# Side-chain swaps in an antibody Fv against a Flavobacteriales carrier domain-containing protein

Target sequence: MENQEEVYEKVYGIIADIAECDVKDLSPDTDLSNEMGVTSLMGLEVLVELERNFEVSLDEEILIKMTTPKDIVAILNEELAN

Starting Fv, numbered sequentially along each chain: VH: EVQLEQSGAELMKPGASVKISCKATGYTSKYRLIEWIKQRPGHSLEWIGEIWIDYGTTYYNEKVKGKVTFTADASSNTAYMQLSSLTSEDSAVYYCARTGKTTGYWGQGTTLTVSS VL: DIELTQSPATLSVTPGDSVSLSCRASQSVNSVLHWYQQKSHESPRLLIKYASTSMSGIPSRFSGSGSGTDFTLSINSVETEDFGVYFCQQARSFPLTFGGGTKLDIK

A model of the two together, with the target as the first chain:
């Protein structure tokens, strides 16, 4: 996987596209559901985009763990290390 | 609300190249994904690939490798698909779209006719 | 590539009939399966996303079900405006793929 700044940029882009928000409103600690209105279906949409864009496989059970962009990046780093 | 407006119909000769545009309006985010889809008359939909307009990342269906090139102009919110070395098999309607989202968007389609 | 097989290829019915359209994937796509309606000379219209979630404005007579490899689009009491071609699409894995379509014709 490339550097962490590049990973965060892609994650923010995916979230912003699906939640129809500005990437400027996102930070590593942004609570996606409470602050950005990401619903359960939007969370699945994010997961699917992550799988495709990072070429990883993510179980749907991971949705509960995807609270912040930092959480998502941690999940991606773990999957990409395998 | 997002709208995708495509360039007009094209009549081309075999061996030529053509560039089809797709302008997105109504997006509030600058990170925009645009997909391209081909449909020959009487045939199913064929996913060609996608481009993220703002950071330029692309994915191409292996079946179109070497045929298709995606580019984008982020300042004008416009994605482009260029098809090269045209043959009659490239005659189709080409759509730009964003699929699998809560509100899913499709352009009106661009008809390409390749005729000798 | 994940192949989607739609059946039947053509379905001829009388308005008021109820029908089921099948889409089968060559490998699991979990719930990432979408259904579209396309009428002549029009862009496809998204009906059902993620196997079972109806899009806003879609009549309640349309419903979707299934997961993994077997999916069904149901239309209860078909109306004349429902005639056209129905496609399924998997969006789990690149390349995204569509089924061959089921044409719904008036009998």
């Amino acid at each position: 996987m490339e550097n962490q700044e590049e990973v965060y940029e892609k994650v923010y882009g995916i979230i912003a596209d699906i939640a129809e928000c500005d990437v400027k409103d996102l930070s590593p600690d942004t609570d996606l559901s409470n602050e950005m209105g990401v619903t359960s279906l939007m969370g699945l949409e994010v997961l699917v985009e992550l799988e495709r864009n990072f070429e990883v496989s993510l179980d749907e059970e991971i949705l509960i763990k995807m609270t912040t962009p930092k959480d998502i990046v941690a999940i991606l780093n773990e999957e990409l290390a395998n | 609300e997002v709208q995708l407006e495509q360039s007009g119909a094209e009549l081309m000769k075999p061996g030529a190249s053509v560039k089809i545009s797709c302008k997105a309006t109504g997006y509030t985010s600058k990170y925009r994904l645009i997909e391209w889809i081909k449909q020959r008359p009487g045939h199913s939909l064929e996913w060609i690939g996608e481009i993220w307009i703002d950071y330029g990342t692309t994915y191409y269906n292996e079946k179109v490798k070497g045929k298709v090139t995606f580019t984008a102009d982020a300042s004008s919110n416009t994605a482009y698909m260029q098809l090269s070395s045209l043959t009659s098999e490239d005659s189709a309607v080409y759509y730009c779209a964003r699929t699998g989202k809560t509100t899913g968007y499709w352009g009106q389609g661009t008809t390409l006719t390749v005729s000798s | 590539d994940i192949e989607l097989t739609q059946s039947p290829a053509t379905l001829s019915v009388t308005p008021g009939d109820s029908v089921s359209l099948s889409c089968r994937a060559s490998q699991s796509v979990n719930s990432v399966l979408h259904w579209y309606q396309q009428k002549s000379h029009e862009s496809p219209r998204l009906l059902i996303k993620y196997a079972s979630t109806s899009m806003s404005g879609i009549p309640s007579r349309f419903s979707g079900s299934g997961s993994g490899t077997d999916f069904t689009l149901s239309i209860n009491s078909v109306e004349t405006e429902d005639f056209g071609v129905y496609f399924c699409q998997q969006a789990r894995s690149f390349p995204l793929t569509f089924g061959g379509g089921t044409k719904l014709d008036i009998k």

Every structure here was predicted, and every verdict on binding was computed from those models rather than measured.

## Design 1: serine in place of H:Thr28, tryptophan in place of H:Tyr31, glutamine in place of H:Leu33, proline in place of H:Glu50

In CDR-H1, H:Thr28 hydrogen-bonded to the target's Glu20 backbone, and H:Tyr31 lay against Gly13 and Val23 (H: and L: mark the antibody chains; target residues have no prefix). H:Leu33 and CDR-H2's H:Glu50 grazed the area around Arg52.

Predicted binding was reduced, and the starting Fv remained the parent. No reliable pose emerged to explain the loss.

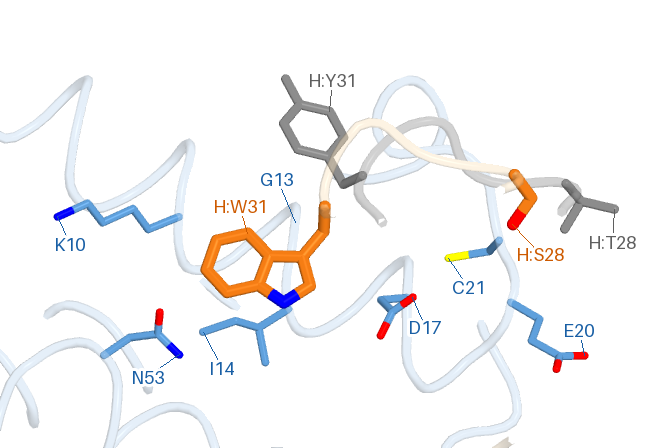
Tryptophan in place of H:Tyr31 and serine in place of H:Thr28 near Gly13 and Glu20, with old side chains gray, new ones orange and target residues blue. In every panel, a dashed line is a polar contact in that particular model; only those that persist from model to model count as bonds in the text.

## Design 2: arginine in place of H:Leu33, asparagine in place of H:Gly104

H:Leu33 only brushed Asp17, Glu49 and Arg52, while H:Gly104 in CDR-H3 made no lasting contact.

Predicted affinity was higher, and this design became the parent. H:Arg33 formed a salt bridge with Glu49, which H:Arg98 gave up, while H:Tyr55 and H:Tyr59 gained hydrogen bonds. H:Asn104 stayed unengaged. Positive charge plausibly suited this acidic patch despite nearby Arg52, though neither swap was tested alone.

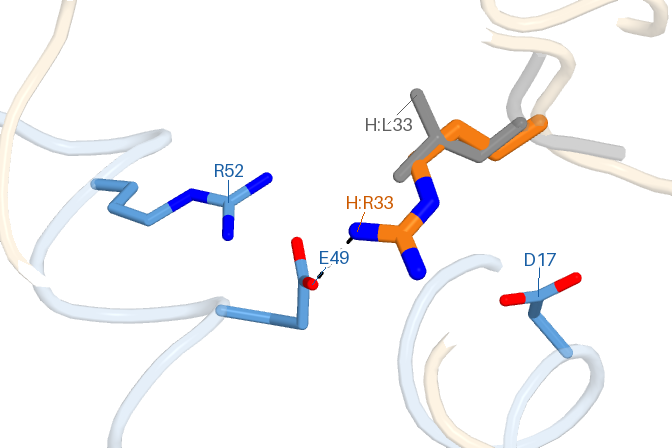
Arginine in place of H:Leu33, with Asp17, Glu49 and Arg52.

## Design 3: glycine in place of H:Thr99, glutamate in place of L:Tyr50, valine in place of L:Ala91, leucine in place of L:Phe94

L:Tyr50 in CDR-L2 covered Leu41, Leu44 and Glu45. CDR-L3 held Arg52 through the L:Ala91 backbone and L:Phe94 ring. H:Thr99 had no regular partner.

This was a far poorer predicted binder, and it could not be placed confidently. Glutamate beside Glu45 may have traded packing for repulsion.

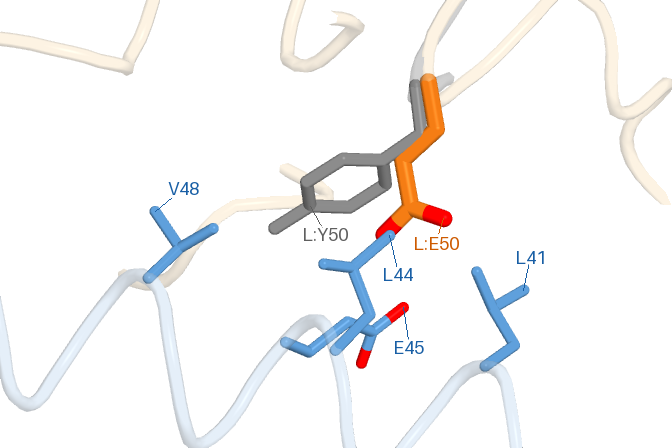
Glutamate in place of L:Tyr50, overlaid on the parent's pose near Leu41 and Glu45.

## Design 4: arginine in place of H:Ser29, tryptophan in place of L:Phe94

H:Ser29 in CDR-H1 skimmed Cys21, and L:Phe94 rested on Arg52.

Predicted affinity was much lower. Either larger side chain might have crowded the interface, but the pose was too uncertain to tell.

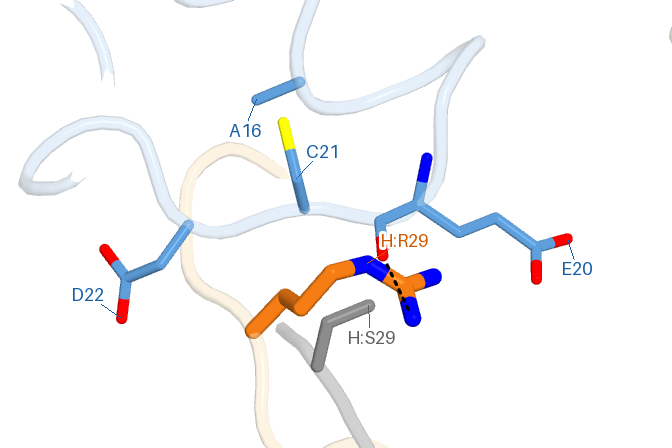
Arginine in place of H:Ser29, near Glu20, Cys21 and Asp22.

## Design 5: serine in place of H:Asp54, phenylalanine in place of H:Tyr55

In CDR-H2, H:Asp54 lacked a stable contact, while H:Tyr55 touched Glu9 and hydrogen-bonded to its backbone.

Predicted binding was greatly improved, and both swaps were carried forward. H:Phe55 lay along the helix at Glu9, Lys10, Gly13 and Ile14, with H:Ser54 just reaching it. Losing the hydroxyl may have let the ring settle over Gly13, which has no side chain to obstruct it. Removing an acid near Glu9 may also have helped.

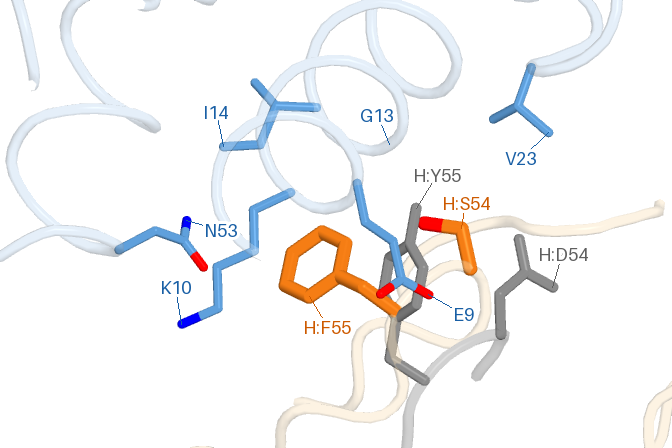
Phenylalanine in place of H:Tyr55 and serine in place of H:Asp54, near Glu9, Gly13 and Ile14.

## Design 6: leucine in place of H:Ser29, glutamate in place of H:Thr103, arginine in place of L:Ser31, glutamate in place of L:Thr53

Neither heavy-chain residue consistently met the target. L:Ser31 in CDR-L1 grazed Leu44, and L:Thr53 in CDR-L2 leaned on Leu41.

The design was predicted to bind more tightly and became the parent. Contacts at the swapped positions were unchanged and did not explain the gain. Elsewhere, H:Tyr31 gained packing against Asp22 and Val23, and H:Arg98 bonded to the Asp17 backbone.

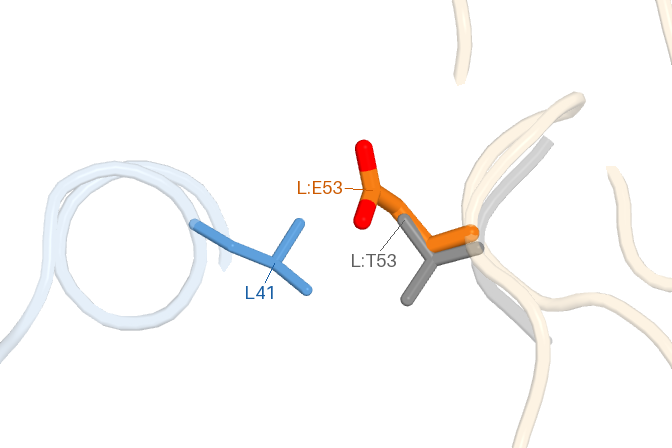
Glutamate in place of L:Thr53, beside Leu41.

## Design 7: valine in place of H:Tyr31, threonine in place of H:Phe55, isoleucine in place of L:Glu53, tryptophan in place of L:Leu96

H:Tyr31 covered Asp22 and Val23, and H:Phe55 the helix around Gly13. L:Glu53 met Leu41, while CDR-L3's L:Leu96 brushed Arg52.

Predicted binding was sharply reduced. The pose shifted, and although L:Trp96 reached Val48, H:Val31 and H:Thr55 lost contact, probably being too short to replace rings.

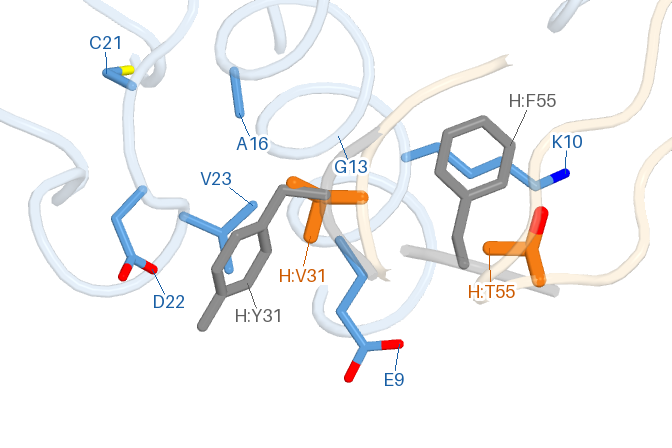
Valine in place of H:Tyr31 and threonine in place of H:Phe55, near Gly13 and Val23.

## Design 8: asparagine in place of H:Tyr31, aspartate in place of H:Arg33, leucine in place of H:Phe55, tyrosine in place of L:Arg92

The two rings packed around Val23 and Gly13, the H:Arg33 backbone bonded to Asp17, and L:Arg92 in CDR-L3 scarcely reached Arg52.

By the model, this design was far less likely to bind. Its placement was unresolved, but lost aromatic packing and another acid facing an acidic surface were plausible causes.

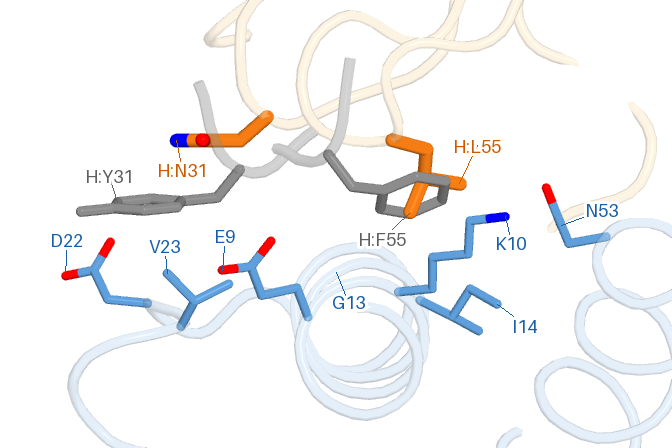
Leucine in place of H:Phe55 and asparagine in place of H:Tyr31, near Gly13 and Val23.

## Design 9: glycine in place of H:Phe55, leucine in place of L:Tyr50

H:Phe55 covered the Gly13 patch, while L:Tyr50 spanned Leu41, Leu44, Glu45 and Val48.

Predicted affinity was lower. H:Gly55 made no lasting contact, and L:Leu50 kept only Leu41 and Glu45, suggesting that both patches were less well buried.

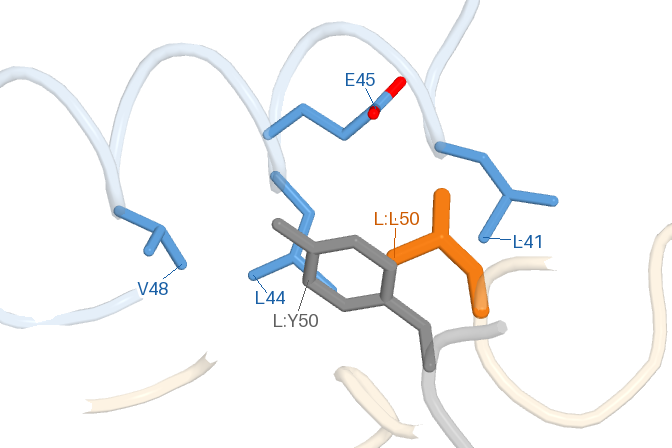
Leucine in place of L:Tyr50, with Leu41, Leu44, Glu45 and Val48.

## Design 10: asparagine in place of H:Phe55, arginine in place of H:Tyr59

H:Phe55 lay over Gly13, and H:Tyr59, also in CDR-H2, both packed against and hydrogen-bonded to Asn53.

The pair gave a much poorer predicted binder. H:Asn55 disengaged, and H:Arg59 bonded to the Arg52 backbone instead, apparently a poor return for the lost aromatic surfaces.

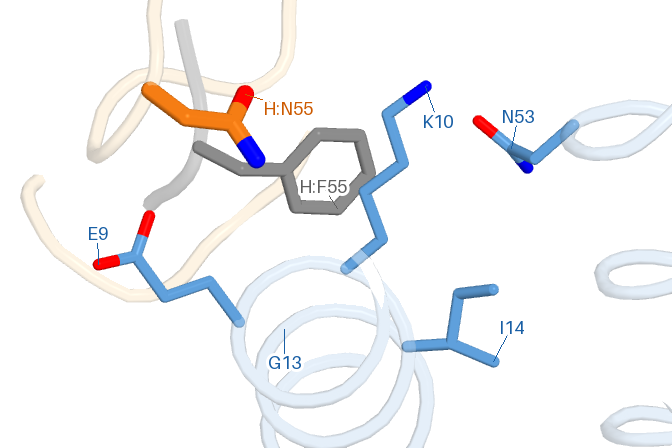
Asparagine in place of H:Phe55, near Lys10, Gly13 and Ile14.

## Design 11: threonine in place of H:Tyr59, proline in place of L:Leu96

H:Tyr59 held Asn53, whereas L:Leu96 only skimmed Arg52.

Predicted binding was greatly reduced. L:Pro96 packed against Arg52, but H:Thr59 no longer held Asn53, and H:Phe55 lost Ile14. Threonine's hydroxyl presumably lacked the reach, although proline could also have distorted CDR-L3.

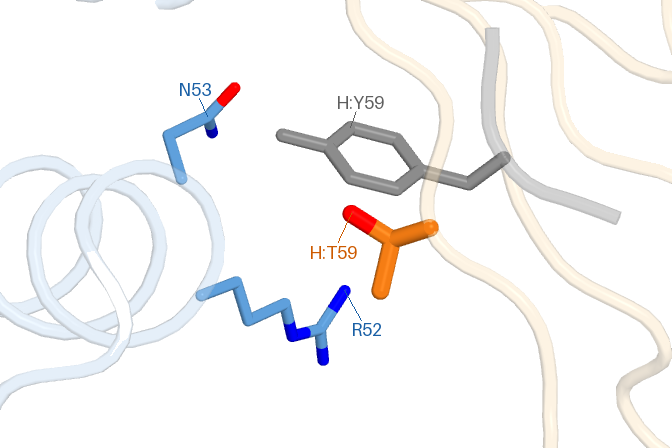
Threonine in place of H:Tyr59, with Arg52 and Asn53.

## Design 12: phenylalanine in place of H:Tyr31, histidine in place of H:Arg32, leucine in place of H:Arg33, histidine in place of H:Trp52

H:Tyr31 met Asp22 and Val23, H:Arg32 bonded to the Ala16 and Cys21 backbones, and H:Arg33 to Asp17. In CDR-H2, H:Trp52 spanned Ile14, Asp17 and Glu49.

Computed affinity was far lower, with no dependable pose. Removing two arginines probably weakened attraction to the acidic target, and histidine offered less surface than tryptophan.

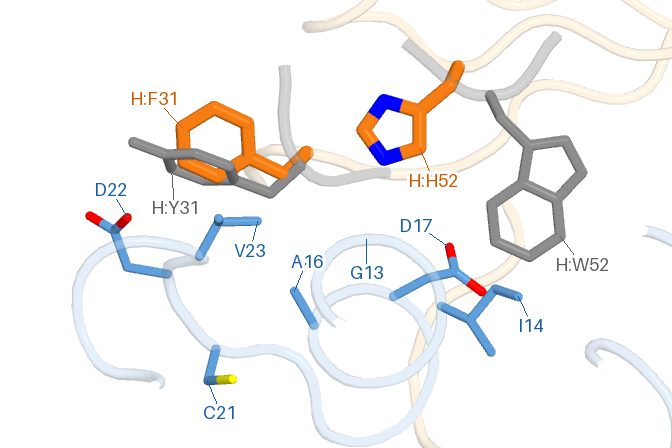
Phenylalanine in place of H:Tyr31 and histidine in place of H:Trp52, overlaid on the parent's pose near Ile14 and Val23.

## Design 13: tyrosine in place of H:Arg32, leucine in place of H:Arg33 and H:Trp52, arginine in place of H:Glu103

The first three residues gripped the region around Asp17, while H:Glu103 in CDR-H3 had no steady partner.

The design was predicted to bind much more weakly. Its pose was uncertain, but positive charge added away from the contacts apparently could not offset the losses within them.

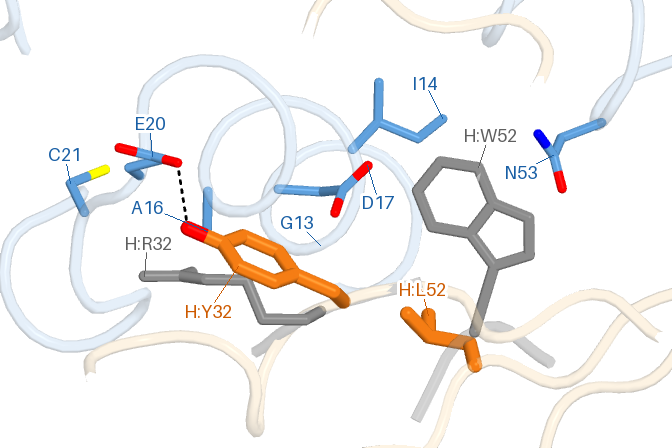
Tyrosine in place of H:Arg32 and leucine in place of H:Trp52, near Ile14, Asp17 and Glu20.

## Design 14: proline in place of H:Arg98, leucine in place of L:Phe94

H:Arg98 in CDR-H3 formed salt bridges with Asp17 and Glu20, and L:Phe94 lay against Arg52.

Predicted binding was strongly reduced. In a shifted pose, L:Leu94 still met Arg52 but H:Pro98 held nothing, making the lost salt bridges a likely contributor.

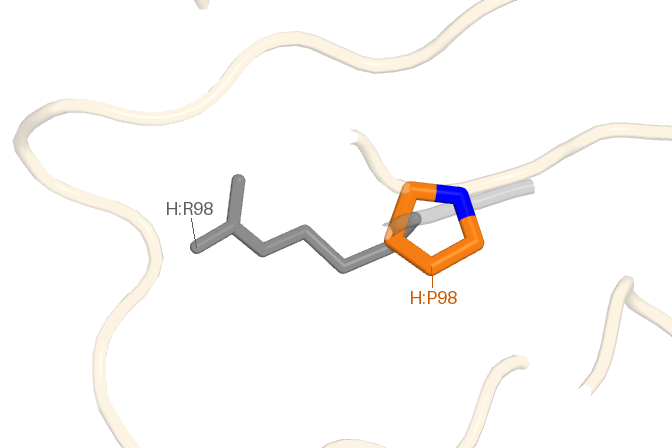
Proline in place of H:Arg98, with the parent overlaid on this design's pose.

## Design 15: lysine in place of H:Arg32, leucine in place of H:Phe55, asparagine in place of H:Lys101, serine in place of L:Phe94

H:Lys101 in CDR-H3 stretched across Ala19, Glu20 and Met42. H:Arg32 bonded to target backbone, while the rings covered Gly13 and Arg52.

A far poorer predicted binder resulted. The pose moved: H:Lys32 lost the backbone bonds, H:Leu55 kept only Lys10, and H:Asn101 only Glu20, though L:Ser94 bonded to Arg52. Lysine's charge may not have substituted for arginine's branched hydrogen-bonding group.

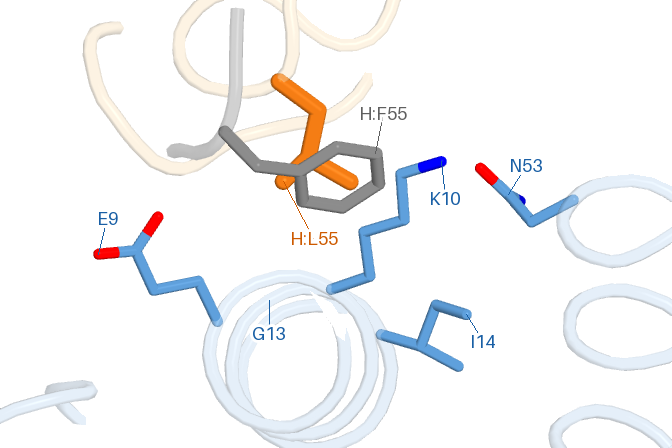
Leucine in place of H:Phe55, near Lys10 and Gly13.

## Design 16: asparagine in place of H:Leu29, histidine in place of H:Arg32, serine in place of H:Trp52, tyrosine in place of H:Phe55

H:Leu29 was unengaged, while the other three lined the target from Glu9 to Cys21.

Modelled affinity was much lower. The Fv repositioned, leaving H:Ser52 without a partner and the other new residues with glancing contacts. Losing the large tryptophan and arginine may have unseated these loops.

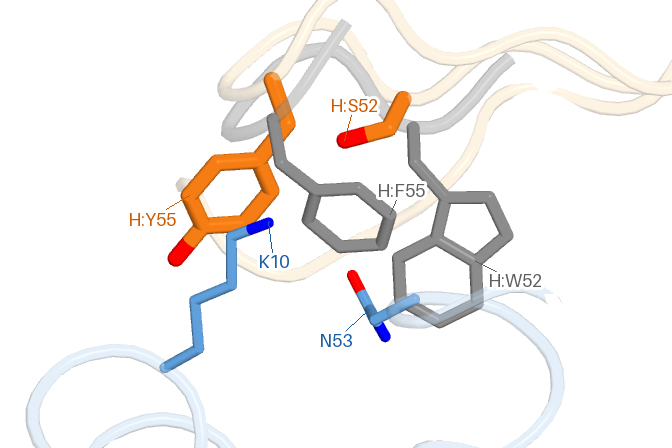
Tyrosine in place of H:Phe55 and serine in place of H:Trp52 near Lys10 and Asn53, with the parent overlaid on this design's pose.

## Design 17: phenylalanine in place of L:Tyr50, tyrosine in place of L:Phe94

L:Tyr50 covered the helix from Leu41 to Val48, and L:Phe94 met Arg52.

Predicted binding was essentially unchanged, and the parent was kept. Both rings preserved their contacts, suggesting that a hydroxyl mattered little at either position.

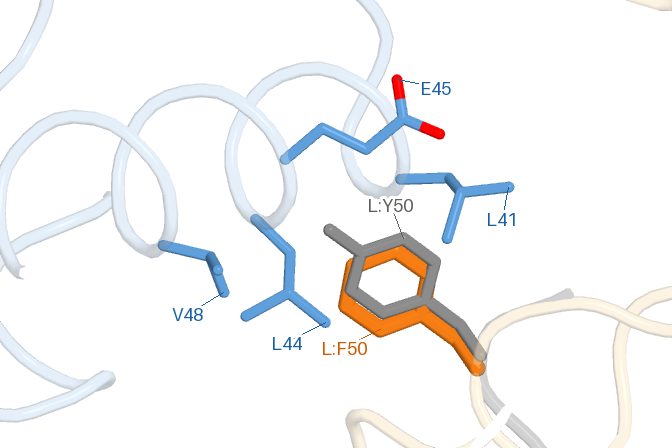
Phenylalanine in place of L:Tyr50, with Leu41, Leu44, Glu45 and Val48.

## Design 18: tyrosine in place of H:Phe55, leucine in place of L:Phe94

H:Phe55 touched Glu9, Lys10, Gly13 and Ile14, while L:Phe94 rested on Arg52.

This design was predicted to bind more weakly. H:Tyr55 gained a hydrogen bond to Asn53 but lost Ile14, and L:Leu94 retained Arg52. The hydroxyl may have drawn the ring off its hydrophobic contact, though the leucine could share the blame.

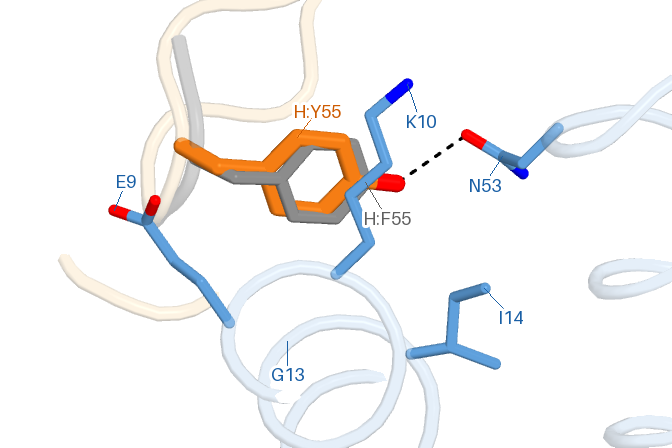
Tyrosine in place of H:Phe55, near Ile14 and Asn53.

## The accumulated swaps and what the target wanted

Design 6, which also carried the swaps of designs 2 and 5, was the best overall and a far better predicted binder than the starting Fv.

Its sequence: VH: EVQLEQSGAELMKPGASVKISCKATGYTLKYRRIEWIKQRPGHSLEWIGEIWISFGTTYYNEKVKGKVTFTADASSNTAYMQLSSLTSEDSAVYYCARTGKTENYWGQGTTLTVSS VL: DIELTQSPATLSVTPGDSVSLSCRASQSVNRVLHWYQQKSHESPRLLIKYASESMSGIPSRFSGSGSGTDFTLSINSVETEDFGVYFCQQARSFPLTFGGGTKLDIK

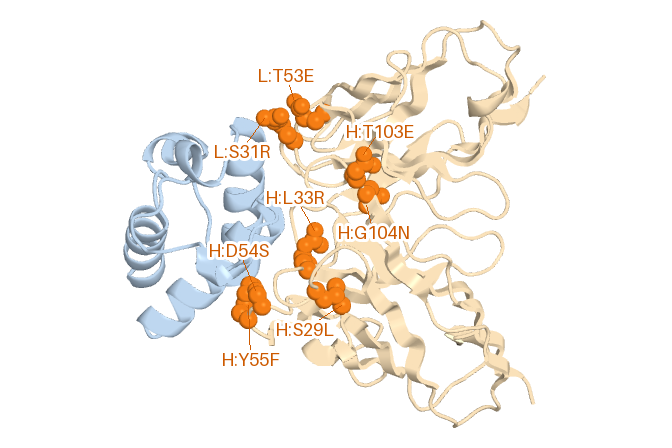
The final complex, with the target pale blue, the Fv pale orange and side chains differing from the start as orange spheres.

The predictions favored aromatic rings against the target's helices: H:Phe55 over Gly13 and Ile14, H:Trp52 across Ile14 and Glu49, H:Tyr59 at Asn53, and either phenylalanine or tyrosine at L:50 and L:94. H:Tyr31 added cover at Val23.

They also favored long, basic side chains facing the acidic surface: H:Arg32, H:Arg33, H:Arg98 and H:Lys101 around Asp17 and Glu20. Salt bridges from framework L:Lys49 to Glu45 and from H:Glu50 to Arg52 completed the modelled interface.

Because swaps always came in groups, these individual preferences remained inferences. Together, the predictions argued against shrinking the contact rings, removing the contact arginines, or putting acids at H:33 and L:50.